Interviewer: How does a small helical binder grip a surface where lysines and arginines sit among exposed hydrophobic side chains? It must accommodate charge and cover greasy patches at once. Our target is a restriction endonuclease from Enterobacteriaceae, or possibly one domain of it.

The target reads: MLERIKTLPGFPQKISYLRKIDPFVFEELLLHAFEDAGFKITRNAKYTGDGGIDGRFSIDGRKFLIQAKRYSSWVSTAHIQQLDALAKKDNSFAVFCHTGKTRKQTLEAYKAHKRVMIISGEALISLVEGDTRLASRLRTFAGQ

The starting binder reads: GEEEEEEIIRRGFRYILEEFKRRLKEMREKGREEPDEDDEELFDKIDDLLVIAYFIAPGAFDEEELNEFAREREKLDEVEELEKLIKALEKLLQ

Co-folded model of the target and the binder:
């Protein structure tokens, strides 16, 4: 899977491919990318009822939730709000990885929701292919 | 054969083109500046057609024009960006 993605000539082919792979393969691909970055990932069971959280990890005692979703279109503002509220209740941050697009109004909502870091577009491809700066980006996001 | 597959894909993209033109007209009549979630089904169909064009029938379209269309599909959806998407799709179908 990962080797297939790396052989594609550019972003249009890579993102088109990711949007149509099996949803569970997409989730595992993202969790594996975090493991390759050096994080110990606790995978969530599907039947825990925790709002679609795929995994969890910690950096420097700070908790992070991971959610990975395939979209054909736009990320809903309500979804970002719900994930931010979940992270706040859990006293954690969240990383939301998705194949979708961001509207102007979603960017405004994103700016207001300080606990959710979004990874999409080119950044999503870089993550899947091995983002060596992921840990520093997460620390910066969490205020470190 | 290949010509029949190419025509089927082109018919799919022509359908999408006409739906986005109709959608753009509706947006302008209502004074909206952004597409809404009603377009989700059309983007899902675009994604199916892109998979076919890139991976199943490579060579059905000019690669540079296909890439241009794919890049326009990725941009933020304001009225101007929808116009650019339509133009890129028209160019692809020439």

Designer: Every structure and every effect on binding here comes from computation, not measurement. Initially, the binder's second helix lies against the target's Gln13, Tyr17 and Lys20, its third helix reaches Phe11 and Arg19, and a binder loop meets Trp74 and Arg103.

Interviewer: Does the binder mutation p.Leu50Phe raise, lower or preserve binding?

Designer: It is predicted to preserve it. Leucine and phenylalanine, at this spot in the second helix, both only graze the target's Ser16, so the ring seems to add little. The starting design remains the running best.

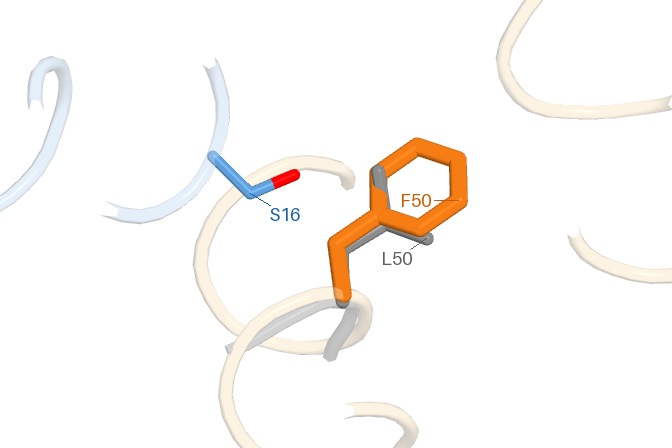
The site of p.Leu50Phe near target Ser16, with the old side chain gray, the new one orange and target residues blue. These views use one predicted model apiece and draw its polar contacts as dashes; some don't hold up in repeat predictions, and the text doesn't count them.

Interviewer: Would p.Tyr54His+p.Arg71Trp bind more weakly than the running best, or more strongly?

Designer: Much more strongly, by prediction. In the second helix, Tyr54 rests on the target's Pro12 and Gln13, whereas histidine settles against Leu8. In the third, Arg71 hardly reaches Pro12, whereas tryptophan covers both Phe11 and Pro12, a plausible match of broad ring to nonpolar patch. The binder's Asp47 also trades a hydrogen bond to Ser72 for one to Ser16. Neither mutation can take sole credit, and both are carried forward.

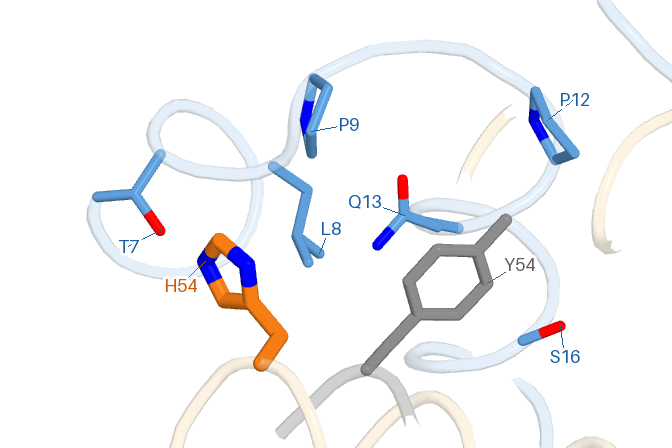
The p.Tyr54His mutation, with target Thr7, Leu8, Pro12 and Gln13.

Interviewer: I need a binder at least as good as the running best. Does p.Val51Ile clear that bar?

Designer: No, it is predicted to fall short. Valine, in the second helix, fits against the target's Tyr17 and Lys20. Isoleucine keeps Lys20 but exchanges Tyr17 for Ser16, and the binder's Phe55 loses Arg4. The extra carbon may disturb a snug fit.

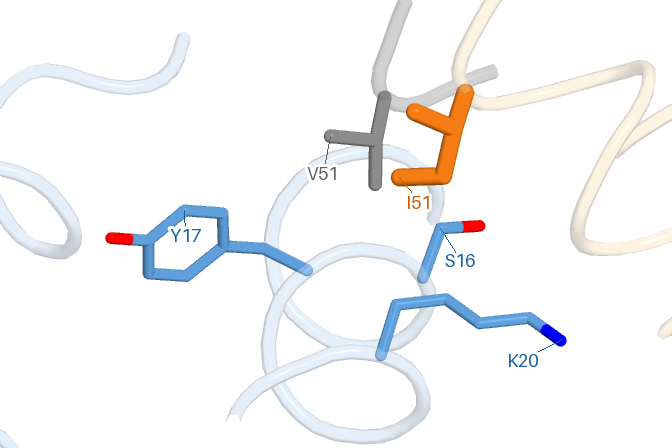
The p.Val51Ile mutation, with target Ser16, Tyr17 and Lys20.

Interviewer: Does p.Trp71Glu make a better or a worse binder?

Designer: A worse one, in the model. Glutamate still touches the target's Pro12 but gives up Phe11. A carboxylate is a poor cover for an aromatic ring, which suggests that the tryptophan's nonpolar face matters.

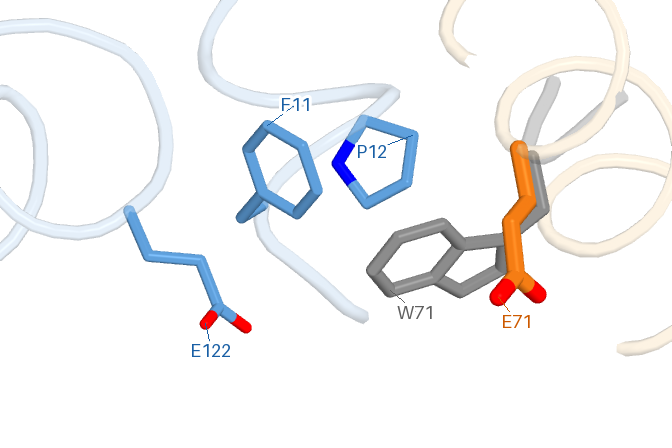
The p.Trp71Glu mutation, with target Phe11, Pro12 and Glu122.

Interviewer: What does p.Leu66His+p.Asp77Thr do to binding?

Designer: It lowers predicted binding sharply. Leu66, in the third helix, only brushes the target's Gln13, while Asp77, in the following loop, forms a salt bridge with Arg103. The variant cannot be placed reliably, so its contacts are unknown. Losing the charge could hurt, as could replacing a helical leucine with a polar ring.

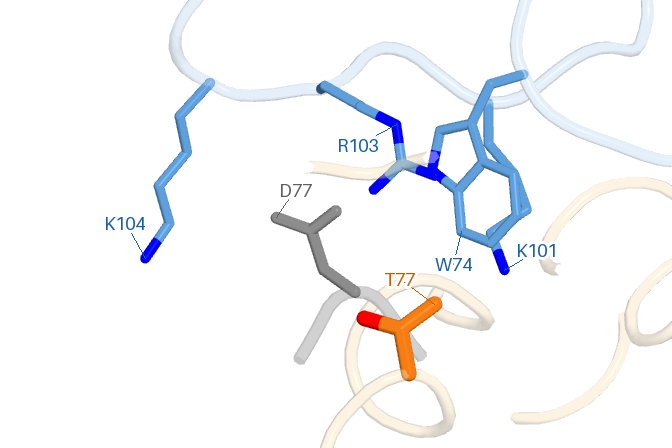
The p.Asp77Thr mutation, laid onto the earlier design's pose, with target Trp74, Lys101 and Arg103.

Interviewer: Is p.Leu50Ser weaker or stronger than the running best?

Designer: Far weaker, most likely. Serine makes no lasting target contact, but leucine only skims Ser16, so that loss hardly explains it. Since phenylalanine is tolerated here, I infer that hydrophobic bulk supports the binder's own fold.

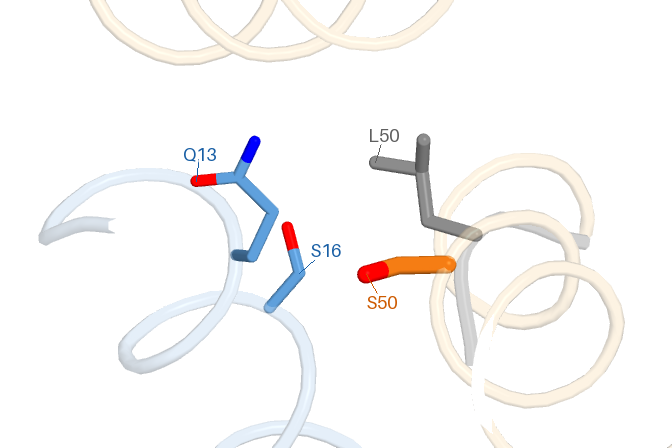
The p.Leu50Ser mutation, with target Gln13 and Ser16.

Interviewer: Does p.His54Tyr+p.Arg73Tyr at least match the running best?

Designer: No, the prediction puts it below. Tyr54 returns to the target's Pro12 and Gln13, leaving Leu8. Arg73, in the binder's third helix, hydrogen-bonds to the target's Ser72 backbone and, through its own backbone, to Lys101. Tyrosine there bonds to and leans on Lys101 but drops Ser72. The binder's Asp47 also loses Ser16. Either mutation could be responsible.

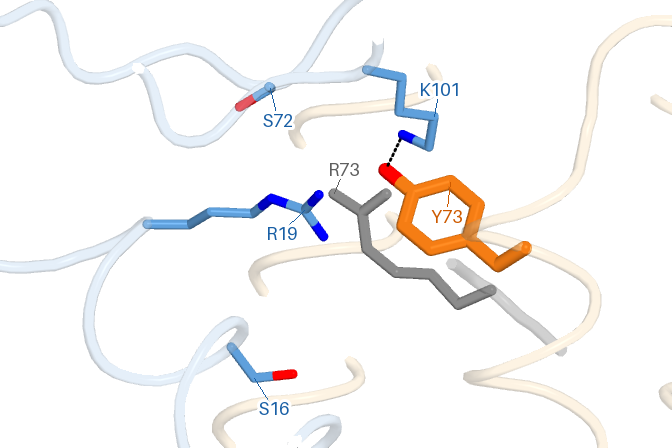
The p.Arg73Tyr mutation, with target Arg19, Ser72 and Lys101.

Interviewer: Is the binder better or worse with p.Asp47Tyr?

Designer: Much worse, as computed. From the second helix, Asp47 hydrogen-bonds to the target's Ser16, lies against Lys20 and pairs with Arg19. With tyrosine, no dependable binding arrangement emerges. A bulky, neutral ring probably cannot replace a compact acid between those positive charges.

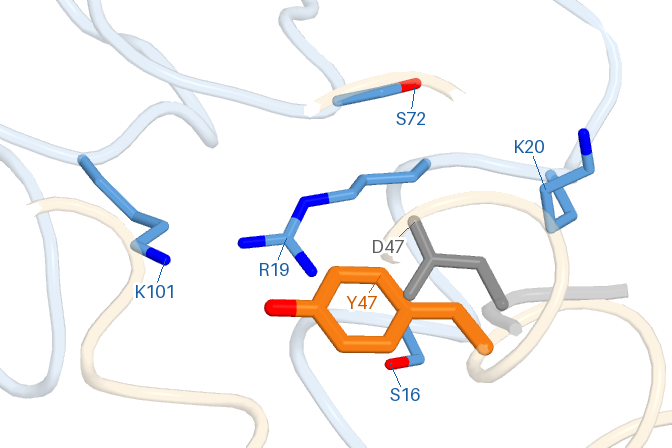
The p.Asp47Tyr mutation, laid onto the earlier design's pose, with target Ser16, Arg19 and Lys20.

Interviewer: Does p.Glu63Ala raise, lower or preserve binding?

Designer: It preserves it, according to the prediction. This third-helix glutamate makes only glancing contact with the target's Pro9 and Gln13, and alanine makes none consistently. The position looks peripheral, and the running best keeps glutamate.

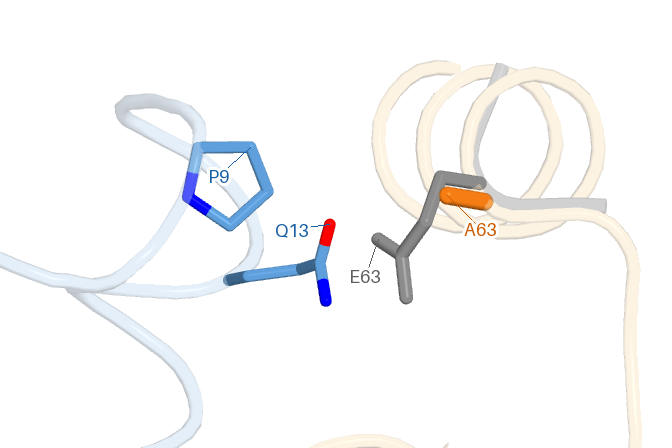
The p.Glu63Ala mutation, with target Pro9 and Gln13.

Interviewer: Would p.Arg73Gln+p.Glu74Lys bind more weakly or more strongly?

Designer: The expectation is far more weakly. Besides changing Arg73, this removes the binder's Glu74, which lies along the target's Phe11, Pro12 and Ile15 and forms a salt bridge with Arg19. The variant's placement is too uncertain to read contacts from. Lysine might repel Arg19, but the glutamine could contribute too.

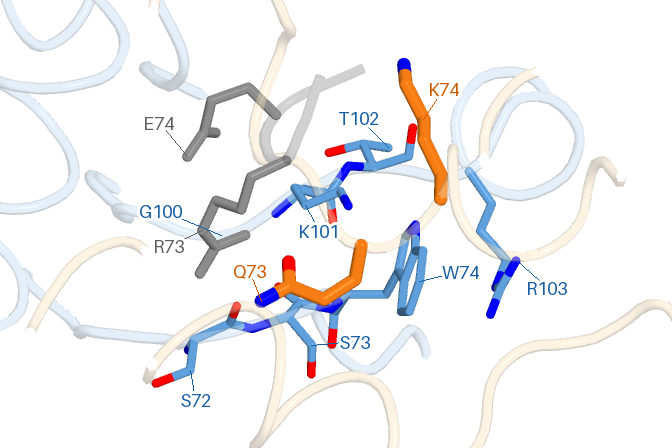
The p.Arg73Gln+p.Glu74Lys mutations, laid onto the earlier design's pose, with target Ser72, Trp74, Lys101 and Arg103.

Interviewer: Does p.Arg73Pro clear the bar set by the running best?

Designer: No, it is predicted to miss by a wide margin, with no trustworthy pose. Proline removes the arginine side chain and lacks the amide hydrogen a helix normally uses. It may distort the backbone that bonds to the target's Lys101.

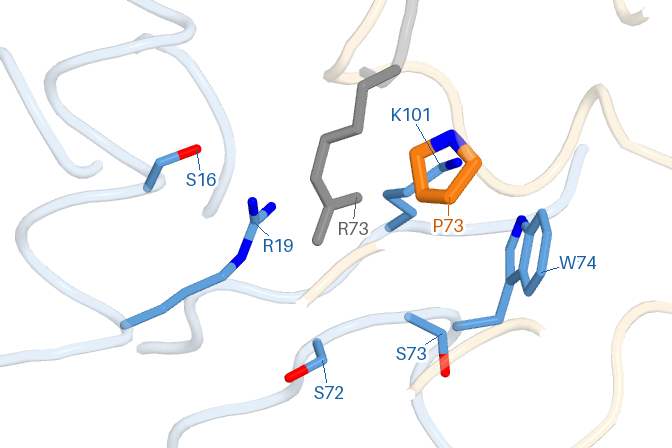
The p.Arg73Pro mutation, laid onto the earlier design's pose, with target Arg19, Ser72 and Lys101.

Interviewer: Does p.Glu40Asp+p.Arg73Lys give a better or a worse binder?

Designer: Neither, as it stays comparable in the model. Glu40, in the second helix, just skirts the target's Ser72 and Ser73, while aspartate hydrogen-bonds to Ser73. The binder's Lys73 keeps the backbone bond to Lys101 and still sits near the like-charged Arg19, but loses the Ser72 bond. Both swaps conserve charge and may be harmless, or they may offset each other. Neither is carried forward.

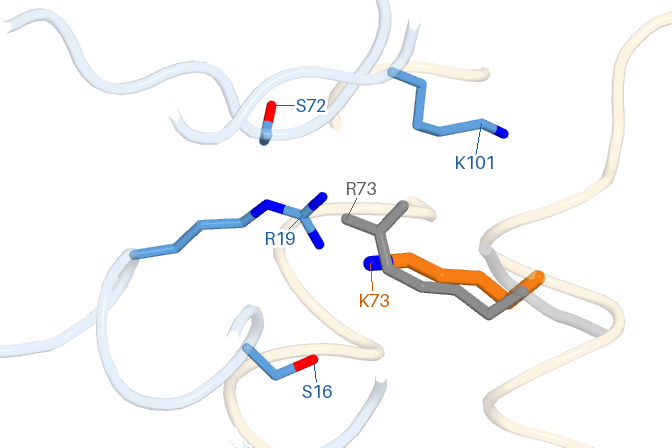
The p.Arg73Lys mutation, with target Arg19, Ser72 and Lys101.

Interviewer: What happens to binding with p.Pro35Leu?

Designer: It is predicted to rise. In this binder loop, both proline and leucine rest against the target's Trp74 and make a backbone hydrogen bond to Arg103. The partners are unchanged, so they don't explain the gain, though leucine may fit the indole ring more closely. Leu35 joins the running best.

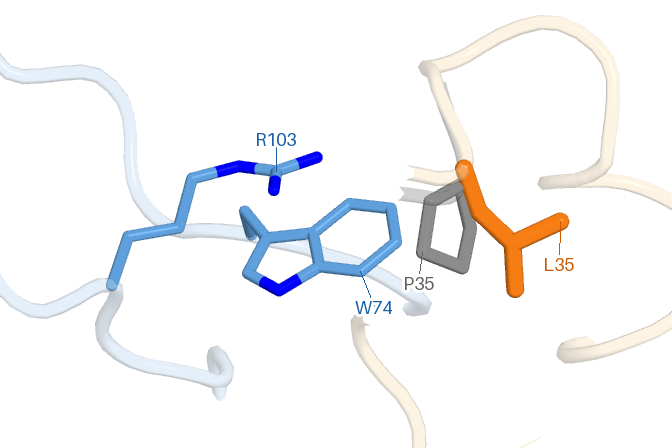
The p.Pro35Leu mutation, with target Trp74 and Arg103.

Interviewer: Is p.Arg73Tyr+p.Glu74Pro weaker or stronger than that?

Designer: Far weaker, most likely, and no convincing complex emerges. The pair removes the arginine that bonds to the target's Ser72 and the acid that pairs with Arg19, while putting proline into a helix. Tyr73 allows a pose in an earlier trial, so I suspect the proline, though it is not tested alone.

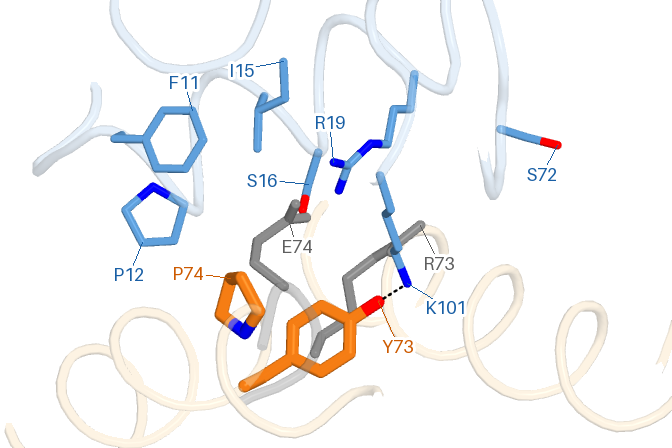
The p.Arg73Tyr+p.Glu74Pro mutations, with target Phe11, Arg19, Ser72 and Lys101.

Interviewer: Is p.Glu74Tyr+p.Asp77Gly at least as good as the running best?

Designer: No, it is computed to fall far short. Tyrosine keeps the target's Phe11 and Ile15 but loses Pro12 and the Arg19 salt bridge. Glycine gives up the bridge to Arg103 and only brushes Trp74 and Lys101. The binder's Asp44 also loses its bridge to Lys20. A new one from its Glu81 to Lys101 apparently cannot compensate, though the two mutations' shares remain unknown.

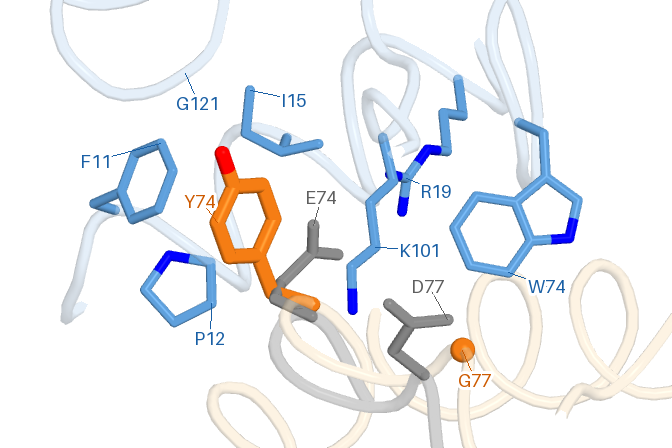
The p.Glu74Tyr+p.Asp77Gly mutations, with target Phe11, Ile15, Arg19, Trp74 and Lys101.

Interviewer: Does p.Glu40His leave the binder better or worse?

Designer: Worse, by prediction. Histidine, like glutamate, scarcely meets the target's Ser72 and Ser73, but the binder's Asp44 loses its hydrogen bond to Ser72. Given the comparable result with the aspartate-containing pair, negative charge may help here near a basic surface.

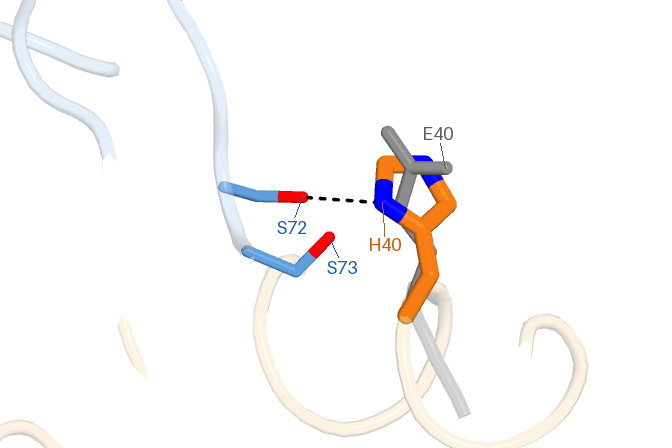
The p.Glu40His mutation, with target Ser72 and Ser73.

Interviewer: Does p.Leu35Phe raise, lower or preserve binding?

Designer: The model says it lowers it. Phenylalanine still contacts the target's Trp74, but the backbone bond to Arg103 disappears. The binder's Phe43 also loses Ser72 and Ser73, and its Asp44 no longer hydrogen-bonds to Ser72. The ring may be too bulky for a spot that accepts proline and prefers leucine.

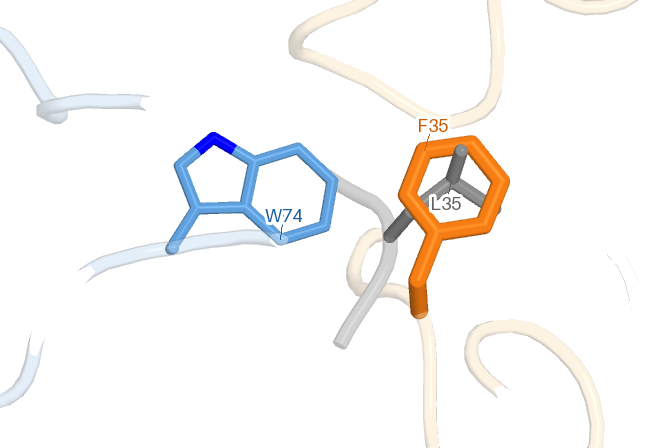
The p.Leu35Phe mutation, with target Trp74.

Interviewer: Which design comes out best overall?

Designer: The one carrying p.Pro35Leu+p.Tyr54His+p.Arg71Trp. It is predicted to bind far better than the start, with a confidently modelled interface.

Its sequence is: GEEEEEEIIRRGFRYILEEFKRRLKEMREKGREELDEDDEELFDKIDDLLVIAHFIAPGAFDEEELNEFAWEREKLDEVEELEKLIKALEKLLQ

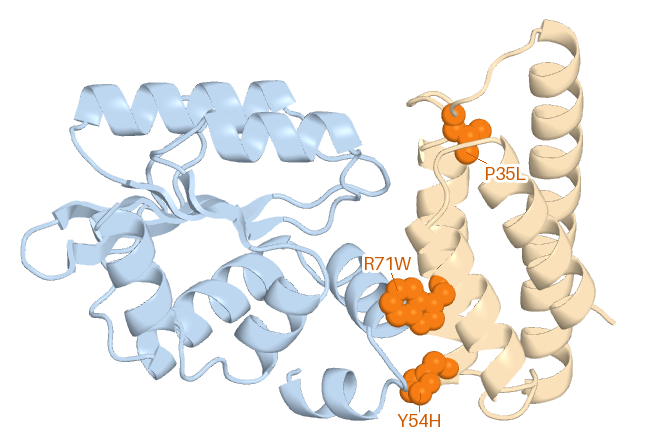
The whole final complex, with the target pale blue, the binder pale orange and side chains that differ from the start as orange spheres.

Interviewer: So what does this target want from a binder?

Designer: The predictions favor fitted nonpolar contacts: the binder's Trp71 over the target's Phe11 and Pro12, Leu35 against Trp74, and Val51 against Tyr17 and Lys20. The binder's Phe43 and Phe55 add contacts with Trp74 and Tyr17, respectively, though neither is varied. Its His54 meets Leu8 and, in the final model, hydrogen-bonds to Thr7, but its benefit is never isolated.

They also favor acids facing the target's basic residues: Asp47 and Glu74 at Arg19, Asp44 and Asp48 at Lys20, and Glu34 and Asp77 at Arg103. Among these, only Asp47 is tested alone. Binder position 40 seems to prefer an acid, 50 a sizeable hydrophobic residue, and 73 arginine or possibly lysine, while 63 tolerates alanine.

They disfavor extra bulk at binder positions 35 and 51, glutamate at 71, proline at the end of the third helix, and giving up the acids that pair with the target's arginines.